The target was the DUF2187 domain-containing protein from Enterococcus.

Target sequence: MASTYGFKSPQPSSLGERFSIGQEVFFEYNQETQLGIVKNKLNNSAIVKIIKSETEDLIDFTTVISYGDLVEPIM

Starting minibinder sequence: SMEDRRTVKEVVDGLLKIYEEAKKQGGISKELAREFISLAENHIKMFIKKGKKINAYFIMVTGVNLLLDLGEEKLAKQLEKHFKENS

Backbone model:
Amino acid sequence: MASTYGFKSPQPSSLGERFSIGQEVFFEYNQETQLGIVKNKLNNSAIVKIIKSETEDLIDFTTVISYGDLVEPIM
Amino acid sequence: SMEDRRTVKEVVDGLLKIYEEAKKQGGISKELAREFISLAENHIKMFIKKGKKINAYFIMVTGVNLLLDLGEEKLAKQLEKHFKENS
């Protein structure tokens, strides 16, 4: 085994490979389903802009959602 | 309100700046952790006192997920606990 004692950098999650910048995603947020667009990808989360919500105040906010909590739209 | 939306946006931008600095350092230093937690917790408490729980929740989720992305599970739990205790 090659020993690595260097500084650990987070690796992107394999779950994140399923999502692309610009993709629409659903996620649960405050017990409501939100529709957002992926604006950027972090190691284990996406930066997502909310584009549709029953809570109007959330629309256009940018939040950070774990890849495991994102659902691709059907169709 | 527009002021509340601007404040939430400024807080999220601040948290992202600290996140990016932590990434450049290869982790979150004590100084950056203090800044991150103070920024998030102070505004969570402020919005809850104003009756704006959804804004506080937004800040909490953003902060928690950024901390988890950095591998900072304990700090993420601390932030979530702060939100729950003040709600």
């Amino acid at each position: 085994m090659a020993s690595t004692y260097g500084f650990k950098s987070p690796q992107p999650s394999s779950l994140g490979e399923r999502f692309s910048i610009g993709q629409e995603v659903f996620f649960e947020y405050n017990q409501e389903t939100q529709l957002g667009i992926v604006k950027n990808k972090l190691n284990n989360s996406a930066i997502v802009k909310i584009i549709k919500s029953e809570t109007e105040d959330l629309i256009d906010f940018t939040t950070v959602i774990s890849y495991g909590d994102l659902v691709e739209p059907i169709m | 309100s527009m002021e509340d939306r601007r404040t939430v946006k400024e807080v999220v931008d601040g948290l992202l700046k600290i996140y990016e600095e932590a990434k450049k350092q290869g982790g979150i230093s004590k100084e950056l952790a203090r800044e991150f937690i103070s920024l998030a917790e102070n505004h969570i408490k402020m919005f809850i006192k104003k009756g704006k729980k959804i804004n506080a929740y937004f800040i909490m989720v953003t902060g928690v997920n950024l901390l988890l992305d950095l591998g900072e599970e304990k700090l993420a739990k601390q932030l979530e606990k702060h939100f729950k205790e003040n709600s």

All structures and binding outcomes described here were computed, and none was measured experimentally.

The first candidate changed binder asparagine 55 to methionine and aspartate 69 to tyrosine, both in helix 3. Its predicted binding strength was far lower than that of the starting design, and no reliable complex emerged. Asn55 had only grazed target Phe61, whereas Asp69 had hydrogen-bonded to the backbone of target Asn43, Asn44 and Ser45. Losing those bonds was the likelier cause, although the substitutions were not tested separately.

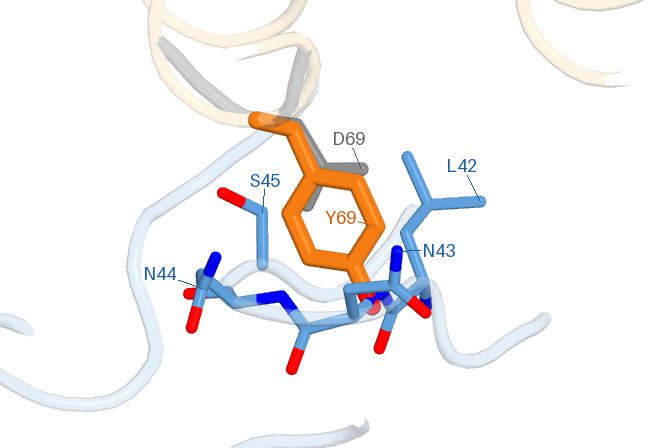
Aspartate 69 to tyrosine, overlaid on the earlier pose, with the old side chain in gray, the new one in orange and target Leu42, Asn43, Asn44 and Ser45 in blue. Throughout, dashed lines are the polar contacts of just the one model drawn; some don't hold up in repeat predictions, and the text doesn't count them.

Upon substitution of tyrosine 19 to phenylalanine in helix 1, the modelled complex formed much more readily, and this candidate became the best design so far. Both rings rested against target Leu42, so removing the hydroxyl may have suited that nonpolar contact. Elsewhere, binder Lys9 gained contact with target Phe61, while binder Ile54 and Tyr57 each lost an interaction with target Asn30.

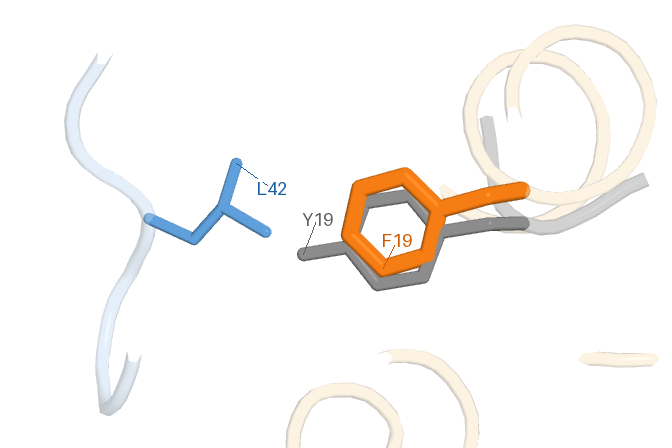
Tyrosine 19 to phenylalanine, beside target Leu42.

With threonine 62 to arginine in helix 3, the predicted affinity fell sharply. The threonine had hydrogen-bonded to Thr63 on a target strand, but the arginine variant could not be placed with confidence. A long, charged side chain probably did not fit where a small hydroxyl-bearing one had sat.

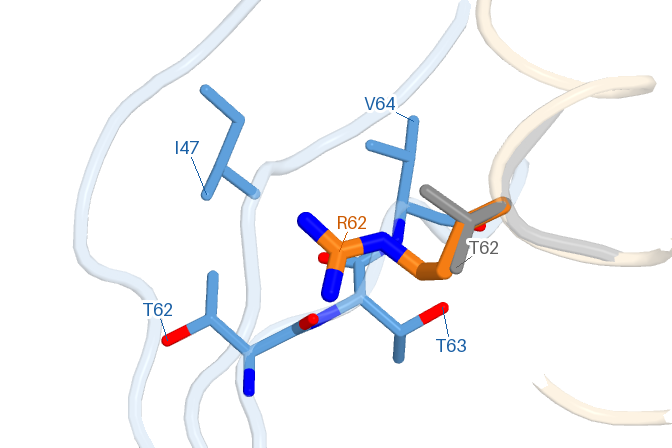
Threonine 62 to arginine, overlaid on the earlier pose near target Ile47, Thr62, Thr63 and Val64.

With leucine 66 to tryptophan, also in helix 3, the binder was predicted to rank far below the best design so far. Leu66 had made a hydrophobic contact with target Val64. The variant had no dependable binding geometry, suggesting that the indole was too bulky for this site.

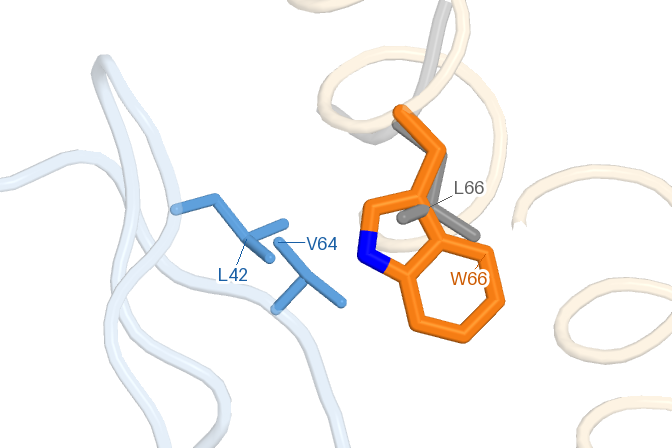
Leucine 66 to tryptophan, overlaid on the earlier pose near target Leu42 and Val64.

Computed binding strength for the aspartate 69 to arginine candidate was far lower than for the best design so far, and its placement was uncertain. Asp69 had nestled against the target loop from Leu42 to Asn44 and bonded to the backbone there and at Ser45. A carboxylate can accept hydrogen bonds from backbone amides, a role that the arginine side chain presumably could not fill.

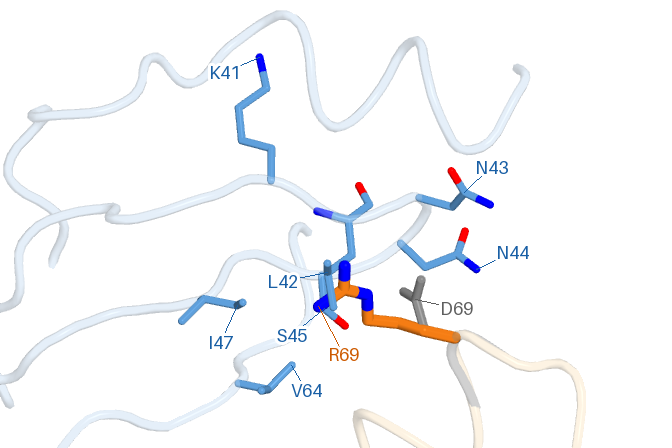
Aspartate 69 to arginine, overlaid on the earlier pose near target Lys41 through Ser45, Ile47 and Val64.

Upon substitution of leucine 66 to proline, the complex was predicted to form far less readily. The leucine had lain against target Val64, and no well-defined arrangement was found without it. Proline lacks a backbone amide hydrogen, so it may have distorted helix 3 as well as shortening the hydrophobic side chain.

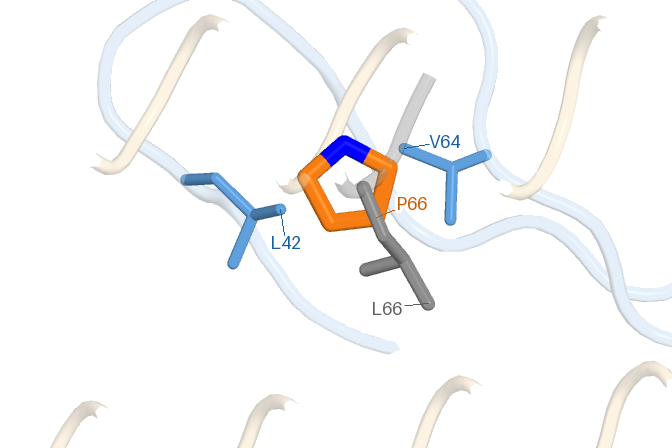
Leucine 66 to proline, with target Leu42 and Val64.

With phenylalanine 58 to tyrosine in helix 3, the expected affinity fell. The ring kept its contacts with target Tyr29, Phe61, Thr62 and Thr63 but lost target Leu58, and the hydroxyl bonded to the backbone of target Thr62 and Thr63. Binder Lys9 and Asp69 also lost packing against target Phe61 and Asn44, respectively. The new hydrogen bonds apparently did not repay the cost of accommodating a larger, more polar group.

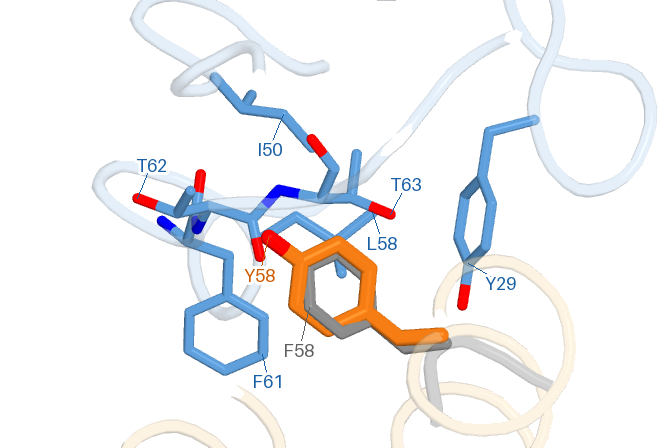
Phenylalanine 58 to tyrosine, among target Tyr29, Leu58, Phe61, Thr62 and Thr63.

With valine 8 to alanine in helix 1 and tyrosine 57 to glutamine in helix 3, the modelled binder ranked far below the best design so far. Ala8 still met target Phe61, as the valine had. Gln57 retained the tyrosine's contact with target Tyr29 but not with Asn30. Despite new contacts from binder Ile54 and Thr62, the loss of nonpolar surface at either position could have been responsible.

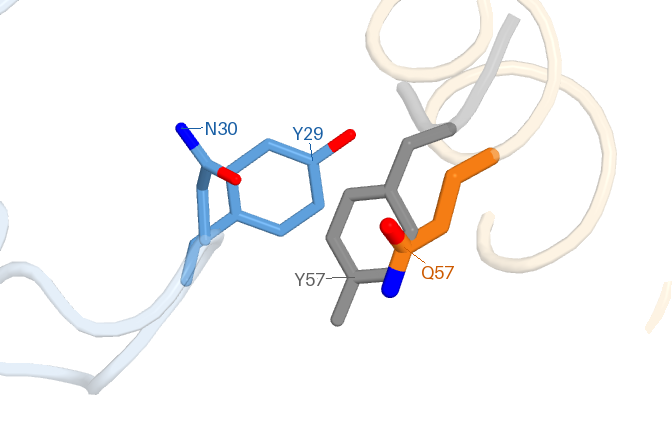
Tyrosine 57 to glutamine, beside target Tyr29 and Asn30.

The next candidate combined lysine 23 to valine in helix 1 with asparagine 55 to histidine in helix 3. Its predicted binding strength was higher than that of the best design so far, and both substitutions were carried forward. Neither residue at position 23 engaged the target consistently, while His55 packed against target Phe61, which the asparagine had scarcely reached. That ring contact offered a plausible explanation, but a contribution from Val23 could not be excluded.

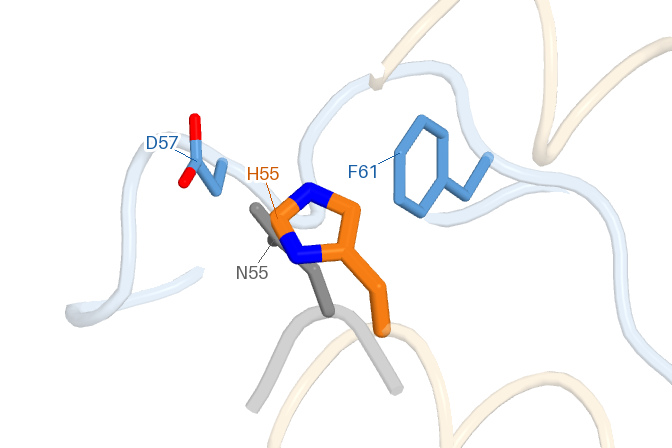
Asparagine 55 to histidine, near target Asp57 and Phe61.

Upon substitution of aspartate 69 to methionine, the modelled complex formed much less readily and had no convincing geometry. Methionine could offer nonpolar surface to target Leu42, but it probably could not replace the aspartate's hydrogen bonds to the backbone of target Asn44 and Ser45.

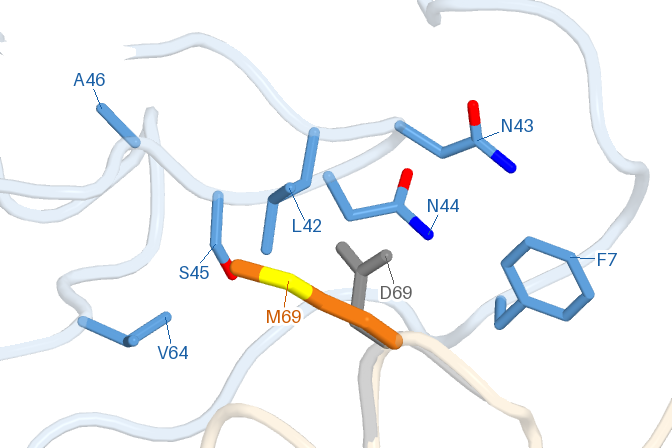
Aspartate 69 to methionine, overlaid on the earlier pose near target Phe7, Leu42 through Ala46, and Val64.

With leucine 16 to methionine in helix 1 and aspartate 69 to serine, the computed affinity fell steeply. Met16 sat more firmly against target Ile47 and Val64 than the leucine had. Ser69 bonded to target Asn43 but lost the aspartate's bonds to Asn44 and Ser45, and binder His55 parted from target Phe61. The short, neutral serine seemed the likelier liability, although its effect was not isolated.

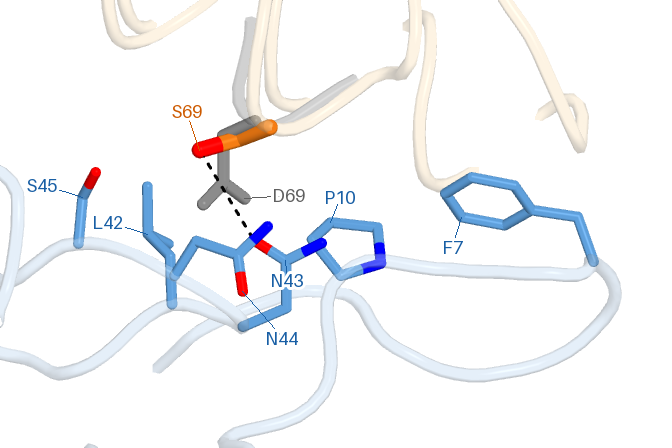
Aspartate 69 to serine, with target Phe7, Pro10 and Leu42 through Ser45.

With aspartate 69 to arginine, now in the design carrying Val23 and His55, the binder was expected to rank far below the best design so far. It adopted a different pose, in which Arg69 made no persistent contact with the target. This suggested that the aspartate's hold on target Asn44 and Ser45 helped to orient the whole binder.

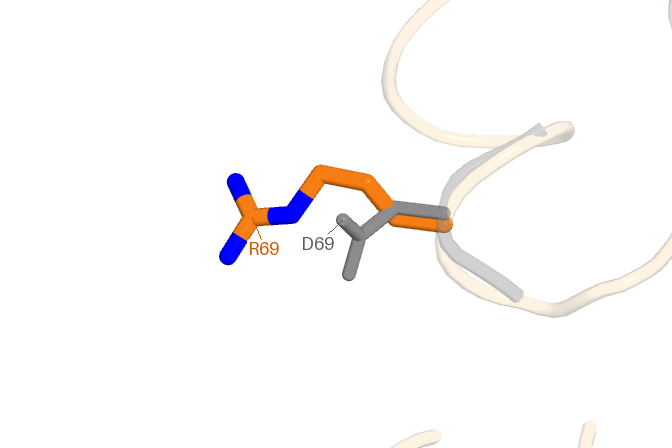
Aspartate 69 to arginine, with the old binder overlaid on the new pose.

Predicted binding strength for the candidate pairing leucine 16 to phenylalanine with asparagine 65 to glutamine was lower than for the best design so far. Where Leu16 had made only glancing contact, Phe16 packed against target Ile47, Thr62 and Val64. In helix 3, Gln65 touched target Ser45, Val64 and Ser66 but lacked the asparagine's hydrogen bond to the Val64 backbone. Either that missing bond or crowding by the new ring may have outweighed the added packing.

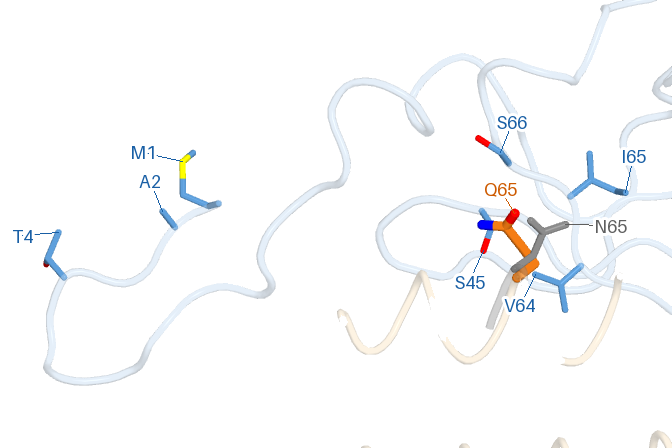
Asparagine 65 to glutamine, near target Ser45, Val64, Ile65 and Ser66.

Upon substitution of isoleucine 54 to tyrosine and valine 61 to isoleucine, both in helix 3, the computed complex formed less readily. Tyr54 kept the contact with target Asn30, reached target Thr55 and added hydrogen bonds to target Tyr29 and Asn30. Val61 had rested on target Tyr29, whereas Ile61 merely brushed it and target Thr63 through Ile65. A poorer fit there was one possibility, but the two effects could not be separated.

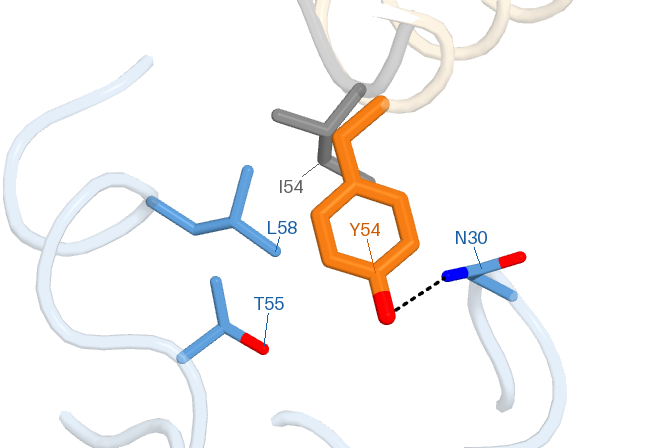
Isoleucine 54 to tyrosine, with target Asn30, Thr55 and Leu58.

With phenylalanine 58 to tryptophan, the predicted affinity fell. Trp58 stayed against target Phe61 and bonded to the backbone of target Thr62, but gave up the phenylalanine's other packing, including target Tyr29 and Leu58. Binder Val8, Lys9 and His55 all lost contact with target Phe61, as though the larger ring had disturbed their arrangement around it.

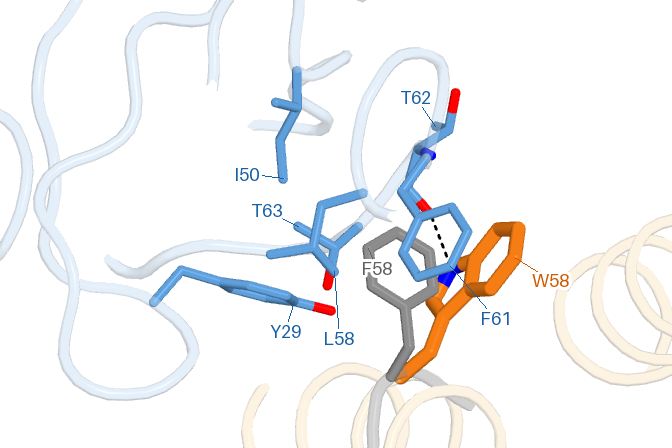
Phenylalanine 58 to tryptophan, among target Tyr29, Leu58, Phe61, Thr62 and Thr63.

With phenylalanine 58 to valine, the binder was predicted to rank far above the best design so far, and the substitution was retained. Of the ring's partners, Val58 kept only target Phe61. Binder Tyr57 gained a hydrogen bond to the backbone of target Asn30, and binder Asp69 gained one to target Ser45, although His55 and Asp69 lost packing against target Phe61 and Leu42, respectively. The valine's own contacts did not explain the gain. Since both larger rings had fared worse than phenylalanine, a smaller side chain may have let helix 3 settle more favorably.

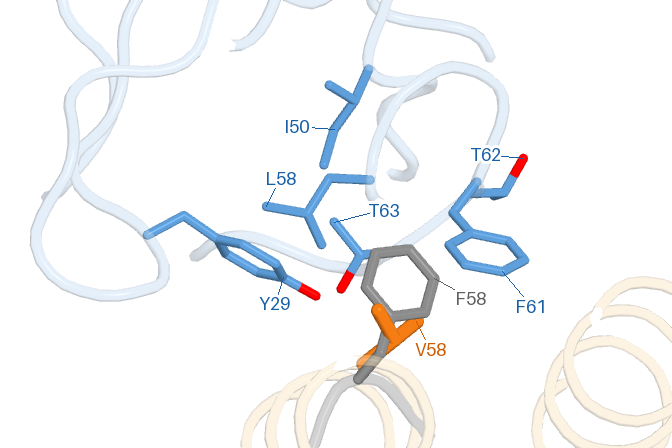
Phenylalanine 58 to valine, among target Tyr29, Leu58, Phe61, Thr62 and Thr63.

This candidate was the best overall, with a confidently modelled interface and a predicted rank far above the start. It carried tyrosine 19 to phenylalanine, lysine 23 to valine, asparagine 55 to histidine and phenylalanine 58 to valine.

Final sequence: SMEDRRTVKEVVDGLLKIFEEAVKQGGISKELAREFISLAENHIKMFIKKGKKIHAYVIMVTGVNLLLDLGEEKLAKQLEKHFKENS

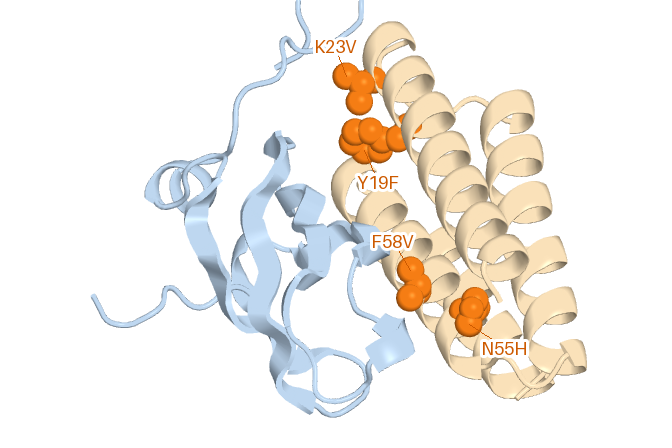
The final complex, with the target in pale blue, the binder in pale orange and side chains that differ from the start as orange spheres.

Overall, the predictions favored compact nonpolar packing combined with hydrogen bonds to the target backbone. In binder helix 1, Arg5, Val8 and Lys9 gathered around target Phe61, with Arg5, which was never varied, also bonding to the backbone of target Asp57 and Ile59. Binder Leu16 met target Ile47, and phenylalanine was preferred to tyrosine at position 19, against target Leu42. In helix 3, the favored arrangement placed Ile54 on target Thr55 and Leu58, Tyr57 and Val61 on target Tyr29, a small hydrophobic residue at position 58 on target Phe61, and Leu66 on target Val64. His55 and Val23 were supported only as a pair.

The predictions also favored keeping short polar side chains along binder helix 3: Thr62 for target Thr63, Asn65 for the backbone of target Val64 and, most consistently, Asp69 for target Asn44 and Ser45. They argued against replacing that aspartate, against aromatic rings at position 58, against arginine at position 62, and against tryptophan or proline at position 66.